Target, bacterial pyruvate synthase (possibly a single domain): MSYGNVYVAQVSMGADKNQLLKAVIEAENYPGPSLIIAYAPCISHGLKEGMGRSVANEAQAVACGYWHLYRFNPMLKEGGKNPFSLDSKEPTASFRDFIMGQVRYAAIAKQFPDVAEELFNMTEQNAKERYKSYQRLVENKID

Starting design, an 86-residue minibinder: GETYRLGLIFKEKGKTWIADFEIEEDEDGEVEVEHNIRPLKNKKDLDKLHSNIPPELAEKFARLLVERGFENMSKEEIAEVFKEIQ

In silico complex, binder last:
């Protein structure tokens, strides 16, 4: 899998603000197009628990593997380095506990209880497969 | 109906921008998109990012939007991109 000649990062201010700032700086310095995708849920549409929990929610999203932090910097190849950096660790927190705190998923469990378990299993499995794909990028050295 | 939000930071023409998308999908599958693009001038602008779109859609949508040059696309063209990734 290749990200091409575009700087790409996934970030979350509440989960790791230093990683986000690093990604912004790297994207500014990259001599091509850049894209940074942020996880920052809106309280009215994303968080069941309210505004005061936004930072903790973002940290938990990463800790449970709902969101992942990474940077892809194509310039690193010029120095013989892997352009992909995985900035989040292997998830250790409950994915299910996290999504039950999200309005979208809590609503699915309430409105469609007959299919909710299967949908949540698929969502969790997809998140695990995304993390595995990032791990493979870390392991695929340029040289 | 469903409402999704996606926040992006992207670099184009030597400047760094924030793009905010609001996506509404009705029960018939019709999609309407509104968006705003503004320069990233300081760290406080980062506090205004909002995203609640599912992570698997966020990555696909964001990459296609940038690949196809969303800043030059109509609202209708952006809505079609969203339909494509589902």
């Amino acid at each position: 899998m290749s990200y091409g000649n575009v700087y790409v990062a996934q970030v979350s201010m509440g989960a790791d603000k230093n990683q986000l700032l690093k990604a912004v700086i790297e994207a500014e310095n990259y001599p091509g197009p850049s894209l940074i995708i942020a996880y920052a849920p809106c309280i009215s549409h994303g968080l069941k628990e309210g505004m005061g929990r936004s930072v903790a929610n973002e940290a938990q999203a990463v800790a449970c593997g709902y969101w992942h932090l990474y940077r892809f910097n194509p310039m690193l190849k010029e120095g013989g380095k892997n352009p992909f950096s995985l900035d989040s660790k292997e998830p250790t927190a409950s994915f299910r506990d996290f999504i039950m705190g999200q309005v979208r998923y809590a609503a699915i469990a309430k409105q469609f209880p007959d299919v909710a378990e299967e949908l949540f299993n698929m969502t969790e499995q997809n998140a695990k497969e995304r993390y595995k794909s990032y791990q493979r990028l870390v392991e695929n050295k340029i040289d | 109906g469903e409402t999704y939000r996606l926040g992006l930071i992207f670099k184009e023409k030597g400047k760094t921008w924030i793009a905010d998308f609001e996506i509404e999908e009705d029960e018939d599958g019709e999609v309407e998109v509104e968006h705003n693009i503004r320069p990233l001038k300081n760290k406080k602008d980062l506090d205004k990012l909002h995203s609640n779109i599912p992570p698997e859609l966020a990555e696909k949508f964001a990459r296609l939007l940038v690949e196809r040059g969303f800043e030059n696309m109509s609202k209708e063209e952006i809505a079609e991109v969203f339909k494509e990734i589902q």

The site centered on a target strand running from Ser34 to Tyr39, which paired with the binder's first strand. The binder's second helix covered target Leu35, Ile37, Tyr66 and Trp67, while target Glu28, Arg104 and Arg130 provided charged partners. All structures and effects described here were computed, not measured. Mutations refer to the binder.

## Step 1: E56P

Glu56, in the second helix, formed a salt bridge with target Arg130. Replacing it with proline was predicted to be neutral. Pro56 rested against the same arginine and binder Arg5 reached target Cys42, which may have offset the lost charge pair. The starting design was retained.

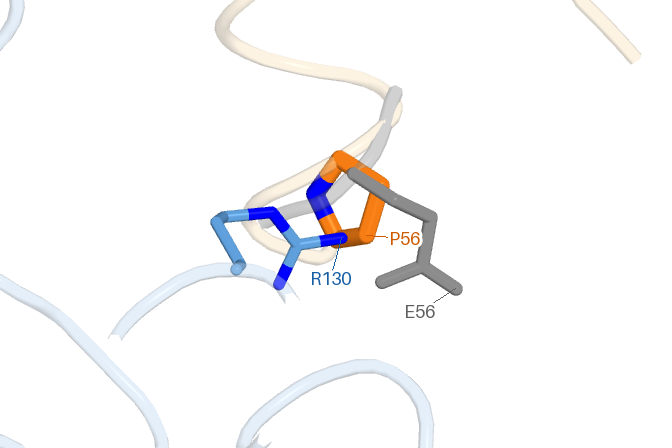
E56P beside target Arg130, with the old side chain in gray, the new one in orange and target residues in blue. Throughout, dashed lines are the polar contacts of just the one model drawn; some don't hold up in repeat predictions, and the text doesn't count them.

## Step 2: L40K

Leu40, in a loop, only grazed target Val24. With lysine there, the design scored level with the start and was not kept. Lys40 formed a salt bridge with target Glu28, but binder Lys43 and Leu46 lost contact with target Leu21 and Met13, respectively, so the gain and losses may have canceled.

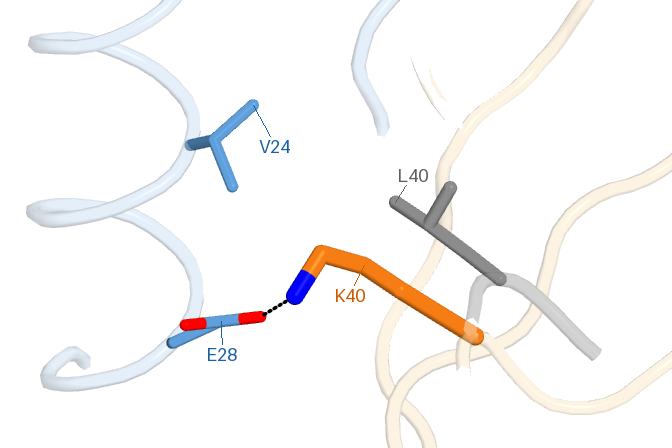
L40K with target Val24 and Glu28.

## Step 3: E34S/L40Y

Glu34, in the third strand, had no stable contact with the target, and Leu40 lay at the edge of target Val24. The pair was predicted to strengthen binding and became the best design so far. Ser34 also made no contact, whereas Tyr40 settled against Val24. Binder Leu65, Val66 and Phe70 gained contacts with target Leu35, Tyr3 and Val6, respectively, although Val66 left Leu35 and Glu59 lost its hydrogen bond to target Tyr134. Broader nonpolar packing was a plausible cause, but neither mutation was tested alone.

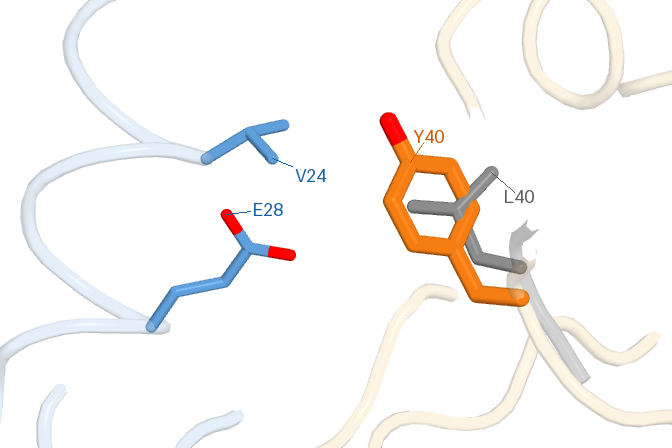
L40Y with target Val24 and Glu28.

## Step 4: F10Y

Phe10, in the first strand, lay against target Leu35. Adding a hydroxyl to its ring was expected to hurt, and the mutation was dropped. Tyr10 only brushed target Ser34. A few contacts appeared elsewhere, but binder Leu65 lost target Leu35, and Val66 lost target Tyr3 and Val6. In this setting, the more polar ring apparently unsettled the hydrophobic cluster.

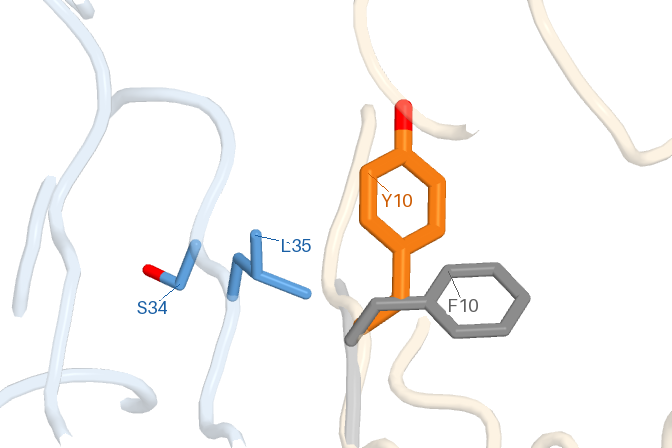
F10Y with target Ser34 and Leu35.

## Step 5: P54L/A62S/E71D

Pro54 and Glu71, both in loops, touched target Arg104 and Pro33, respectively, and Ala62 in the second helix touched target Ile37. Together the mutations were predicted to be neutral and were not adopted. Leu54 kept the arginine contact and Ser62 met both target Leu35 and Ile37, while the shorter Asp71 fell away from Pro33. These small exchanges may have balanced out.

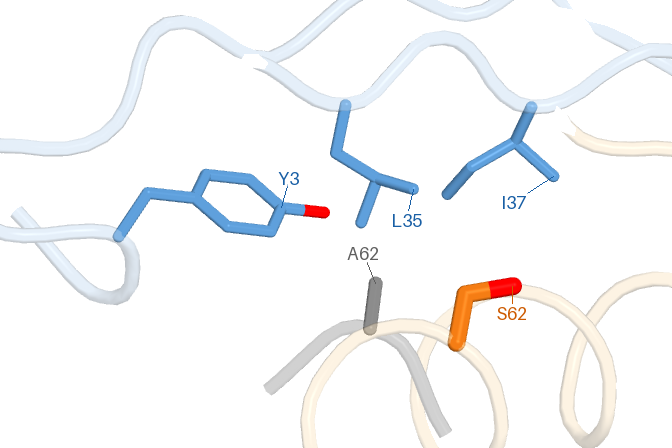
A62S with target Tyr3, Leu35 and Ile37.

## Step 6: L8A

Leu8 projected from the first strand onto target Leu35 and Ile37. The alanine variant scored above the best design so far and replaced it. Ala8 itself only skimmed target Leu35 and Ile36, and binder Ile9 lost its packing against Ile36. However, binder Leu6 now reached target Ile37, Glu59 reached target Met1, and Ala62 reached target Tyr3. Removing bulk probably let the surrounding strand and helix fit the target better.

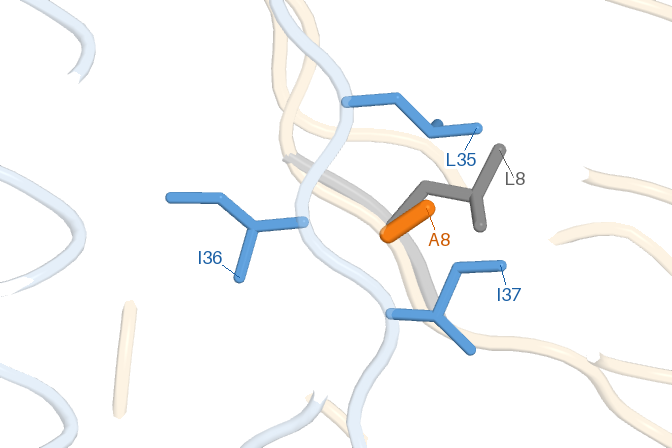
L8A with target Leu35, Ile36 and Ile37.

## Step 7: D47A

Asp47, in the first helix, made only marginal contact with target Met13. Alanine was predicted to diminish binding sharply and was discarded. Ala47 was just as close to the margin of Met13, and the only loss was between binder Ala62 and target Tyr3. The contacts did not explain so large an effect, though the polar side chain may have supported the binder's local structure.

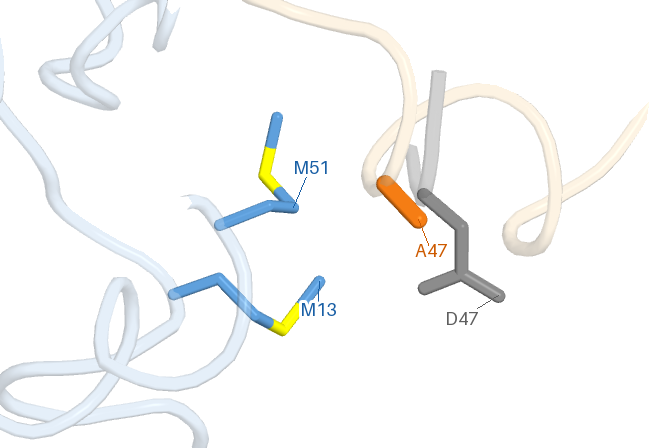
D47A with target Met13 and Met51.

## Step 8: F10Y

Phe10 still touched target Leu35, now with alanine at binder position 8. This time tyrosine was predicted to be neutral, and the best design so far stood. Tyr10 held the Leu35 contact, and nothing else shifted. Since only L8A distinguished this background from that of step 4, the smaller neighbor probably left room for the hydroxyl.

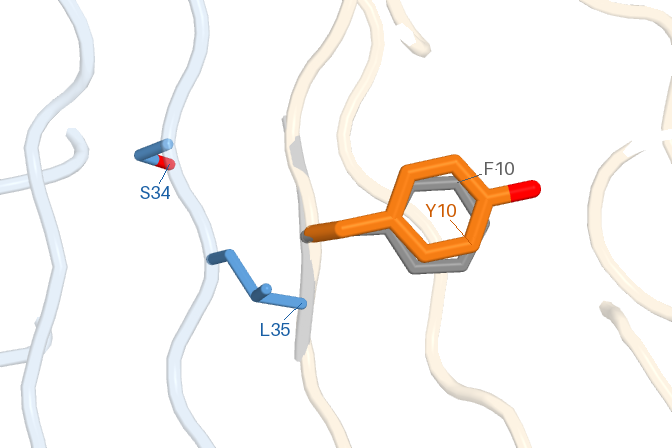
F10Y in the Ala8 background, with target Ser34 and Leu35.

## Step 9: E30D

Glu30, in the third strand, had no lasting contact with the target. Shortening it to aspartate was expected neither to help nor to hurt, and was not carried forward. Asp30 kept the charge and stayed off the interface. Binder Glu59 lost target Met1, apparently at little cost.

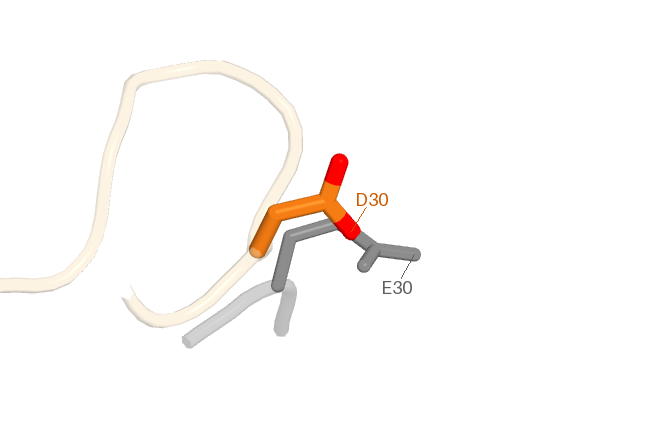
E30D, with no target residue near enough to be drawn.

## Step 10: F10Y/K75D

Phe10 contacted target Leu35, while Lys75 in the third helix did not engage the target. The double mutant scored far below the best design so far and was rejected. Tyr10 retained Leu35 and Asp75 made no contact, but binder Leu65 and Phe70 lost target Leu35 and Val6, and Ala62 moved from target Tyr3 to Ile37. Because F10Y alone had been neutral in this background, the result implicated K75D, at least alongside Tyr10. The charge reversal may have disturbed how the binder's helices sat together.

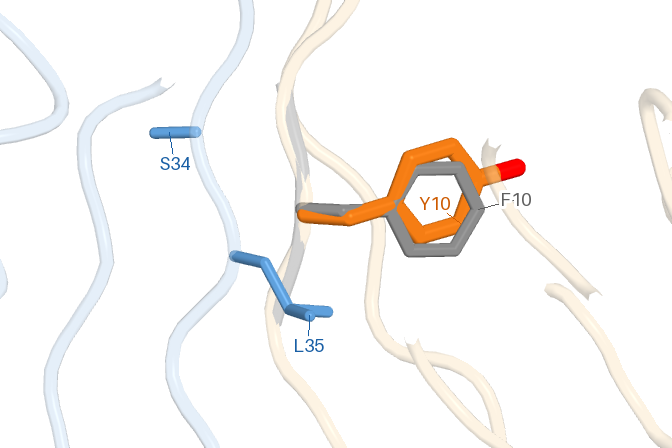
F10Y, from the F10Y/K75D variant, with target Ser34 and Leu35.

## Step 11: N52P/E56M/E59V

Asn52, in the loop before the second helix, lightly touched target Tyr39 and Pro41. Within that helix, Glu56 formed a salt bridge with target Arg130 and Glu59 lay against target Met1. The combination was predicted to be strongly deleterious and was abandoned. The binder could not be placed reliably, so its new contacts were unknown. Proline may have distorted the loop, or losing two acids near Arg130 may have been costly, though the Glu56 salt bridge alone had been dispensable in step 1.

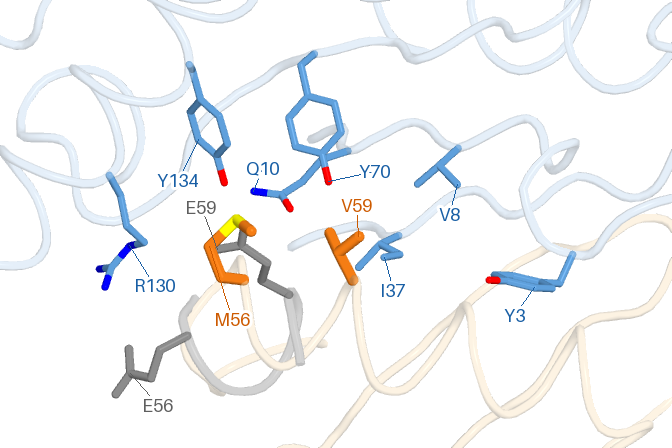
E59V and E56M with target residues including Tyr70, Arg130 and Tyr134.

## Step 12: P55K

Pro55 began the second helix and nestled against target Tyr66, Trp67 and Arg130. Lysine was predicted to weaken binding greatly, so proline stayed. Lys55 touched target Trp67 and Ala127 but not Tyr66 or Arg130. Binder Leu49 and His50 gained contacts, while Glu2 lost its salt bridge to target Arg104, Leu6 lost target Ile37 and Glu59 lost target Met1. A rigid proline ring likely suited both the helix start and the aromatic patch better than a flexible, positive chain near an arginine.

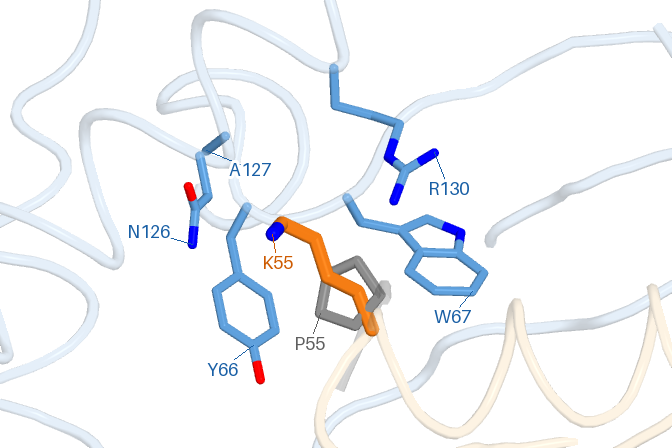
P55K with target Tyr66, Trp67, Asn126, Ala127 and Arg130.

## Step 13: F10Y/D47N/A62I

Phe10 lay on target Leu35, Asp47 grazed target Met13, and Ala62 touched target Tyr3. This set was predicted to boost binding and became the best design so far. Tyr10 and Asn47 kept their predecessors' contacts, while Ile62 spanned target Tyr3, Val8, Gln10, Leu35 and Ile37. Binder Leu49, His50 and Phe61 also gained target Ala38, Cys42 and Ile37, respectively, and Glu59 lost target Met1. Filling this largely hydrophobic hollow was a plausible source of the gain, but A62I was not isolated. Asparagine, unlike alanine, may have preserved a hydrogen-bonding role at binder position 47.

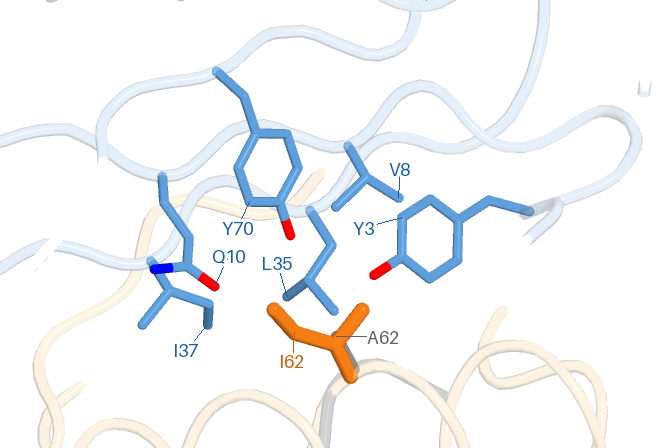
A62I with target Tyr3, Val8, Gln10, Leu35, Ile37 and Tyr70.

## Step 14: N36S/I62A

Asn36, in the third strand, had no regular target partner, while Ile62 filled the hollow between target Tyr3 and Ile37. The two mutations were expected to hurt and were not retained. Ser36 stayed clear of the target, Ala62 reached only Tyr3, and binder Phe61 lost Ile37. The emptied hollow offered a likely explanation, although N36S could have contributed.

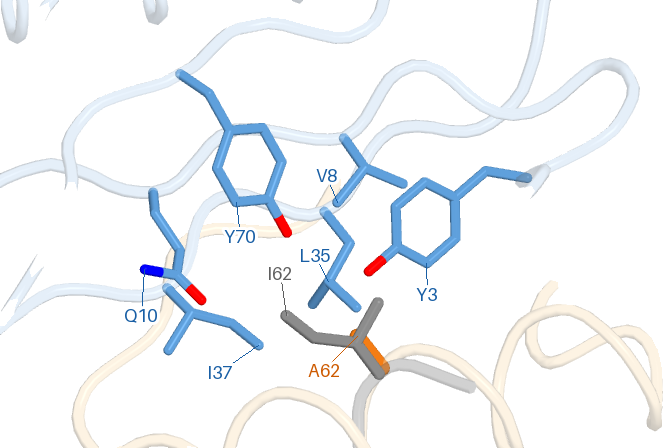
I62A with target Tyr3, Val8, Gln10, Leu35, Ile37 and Tyr70.

## Step 15: D45E/I53V/L57K

Asp45 and Leu57, in the first and second helices, made no persistent target contacts, and loop residue Ile53 just reached target Trp67. The variant scored about the same as the best design so far, which remained in place. The new side chains were equally peripheral. Binder Asn52 and Pro54 picked up target Arg104 as Tyr4 lost its hydrogen bond to it, and Leu49 left target Ala38, suggesting a roughly even trade.

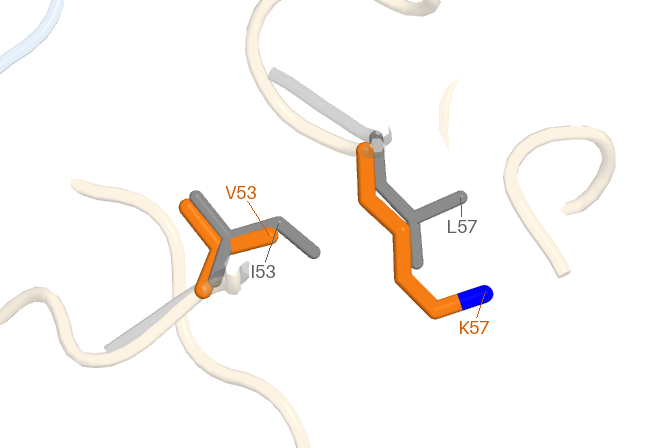
I53V and L57K, with no target residue within drawing range.

## Step 16: K11R/R63K

Lys11, in the first strand, hydrogen-bonded to the backbone of target Ala27, Glu28 and Tyr30 and paired through its own backbone with target Ser34. Arg63, in the second helix, skimmed target Met1 and Tyr3. The swaps were predicted to leave binding essentially unchanged and were not kept. Arg11 gave up the lysine's side-chain bonds but leaned on Glu28 and added a hydrogen bond with Ser34, while Lys63 still grazed Tyr3. Binder Pro54 replaced Tyr4 against target Arg104. Preserved charge and strand pairing probably accounted for the tolerance.

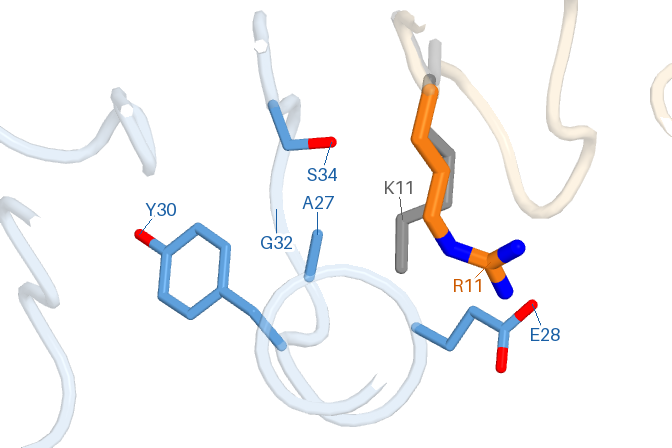
K11R with target Ala27, Glu28, Tyr30, Gly32 and Ser34.

## Step 17: I53V/L57K/I62A

Ile53 brushed target Trp67, Leu57 was off the interface, and Ile62 occupied the hollow between target Tyr3 and Ile37. The triple mutant was predicted to be neutral and was not adopted. Val53 lightly touched target Tyr39 and Trp67, and Lys57 made no contact. As in step 14, Ala62 kept only Tyr3 and binder Phe61 lost Ile37. Binder Tyr4 also lost its hydrogen bond to target Arg104, while Asn52 gained target His45. Either the accompanying mutations compensated, or Ile62 mattered less than its contacts implied.

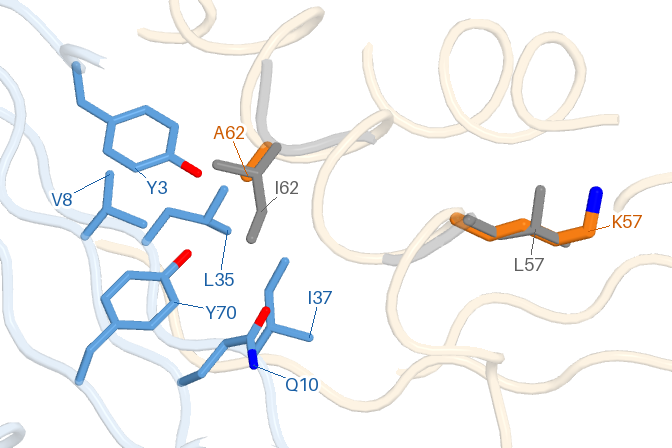
I62A and L57K with target residues including Tyr3, Leu35 and Ile37.

## Final design

The best design overall came from step 13 and carried L8A/F10Y/E34S/L40Y/D47N/A62I. It scored far above the start, and its interface was modelled with confidence.

Final sequence: GETYRLGAIYKEKGKTWIADFEIEEDEDGEVEVSHNIRPYKNKKDLNKLHSNIPPELAEKFIRLLVERGFENMSKEEIAEVFKEIQ

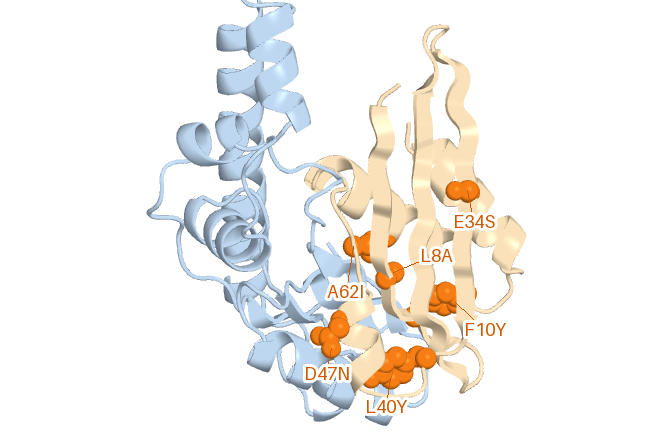
The final complex, with the target in pale blue, the binder in pale orange and side chains that differ from the start as orange spheres.

## What the predictions favored

The predictions favored a binder that extended the target's sheet. Binder Gly7, Ile9 and Lys11 paired with the backbone of target Ala38, Ile36 and Ser34, and binder Ser51 continued the pairing at target Ala40. Position 11 accepted lysine or arginine near target Glu28.

Over target Leu35, Ile37, Tyr3 and Val6, the preference was for well-fitted, mostly hydrophobic side chains, supplied by binder Leu6, Tyr10, Phe61, Ile62, Leu65, Val66 and Phe70. Alanine was favored over leucine at binder position 8, and position 10 then accepted either phenylalanine or tyrosine. Isoleucine at 62 and tyrosine at 40 each arrived with a gain, but their individual contributions remained uncertain.

At the edges, the predictions favored binder Pro55 against target Tyr66 and Trp67, and aspartate or asparagine at binder position 47. Binder glutamates paired with target Arg104 and Arg130, although exchanging a salt bridge for packing, or the reverse, made little difference in steps 1 and 2. The changes to avoid were P55K, D47A, Tyr10 beside Leu8, K75D (tested only with Tyr10), and the combinations N52P/E56M/E59V and N36S/I62A.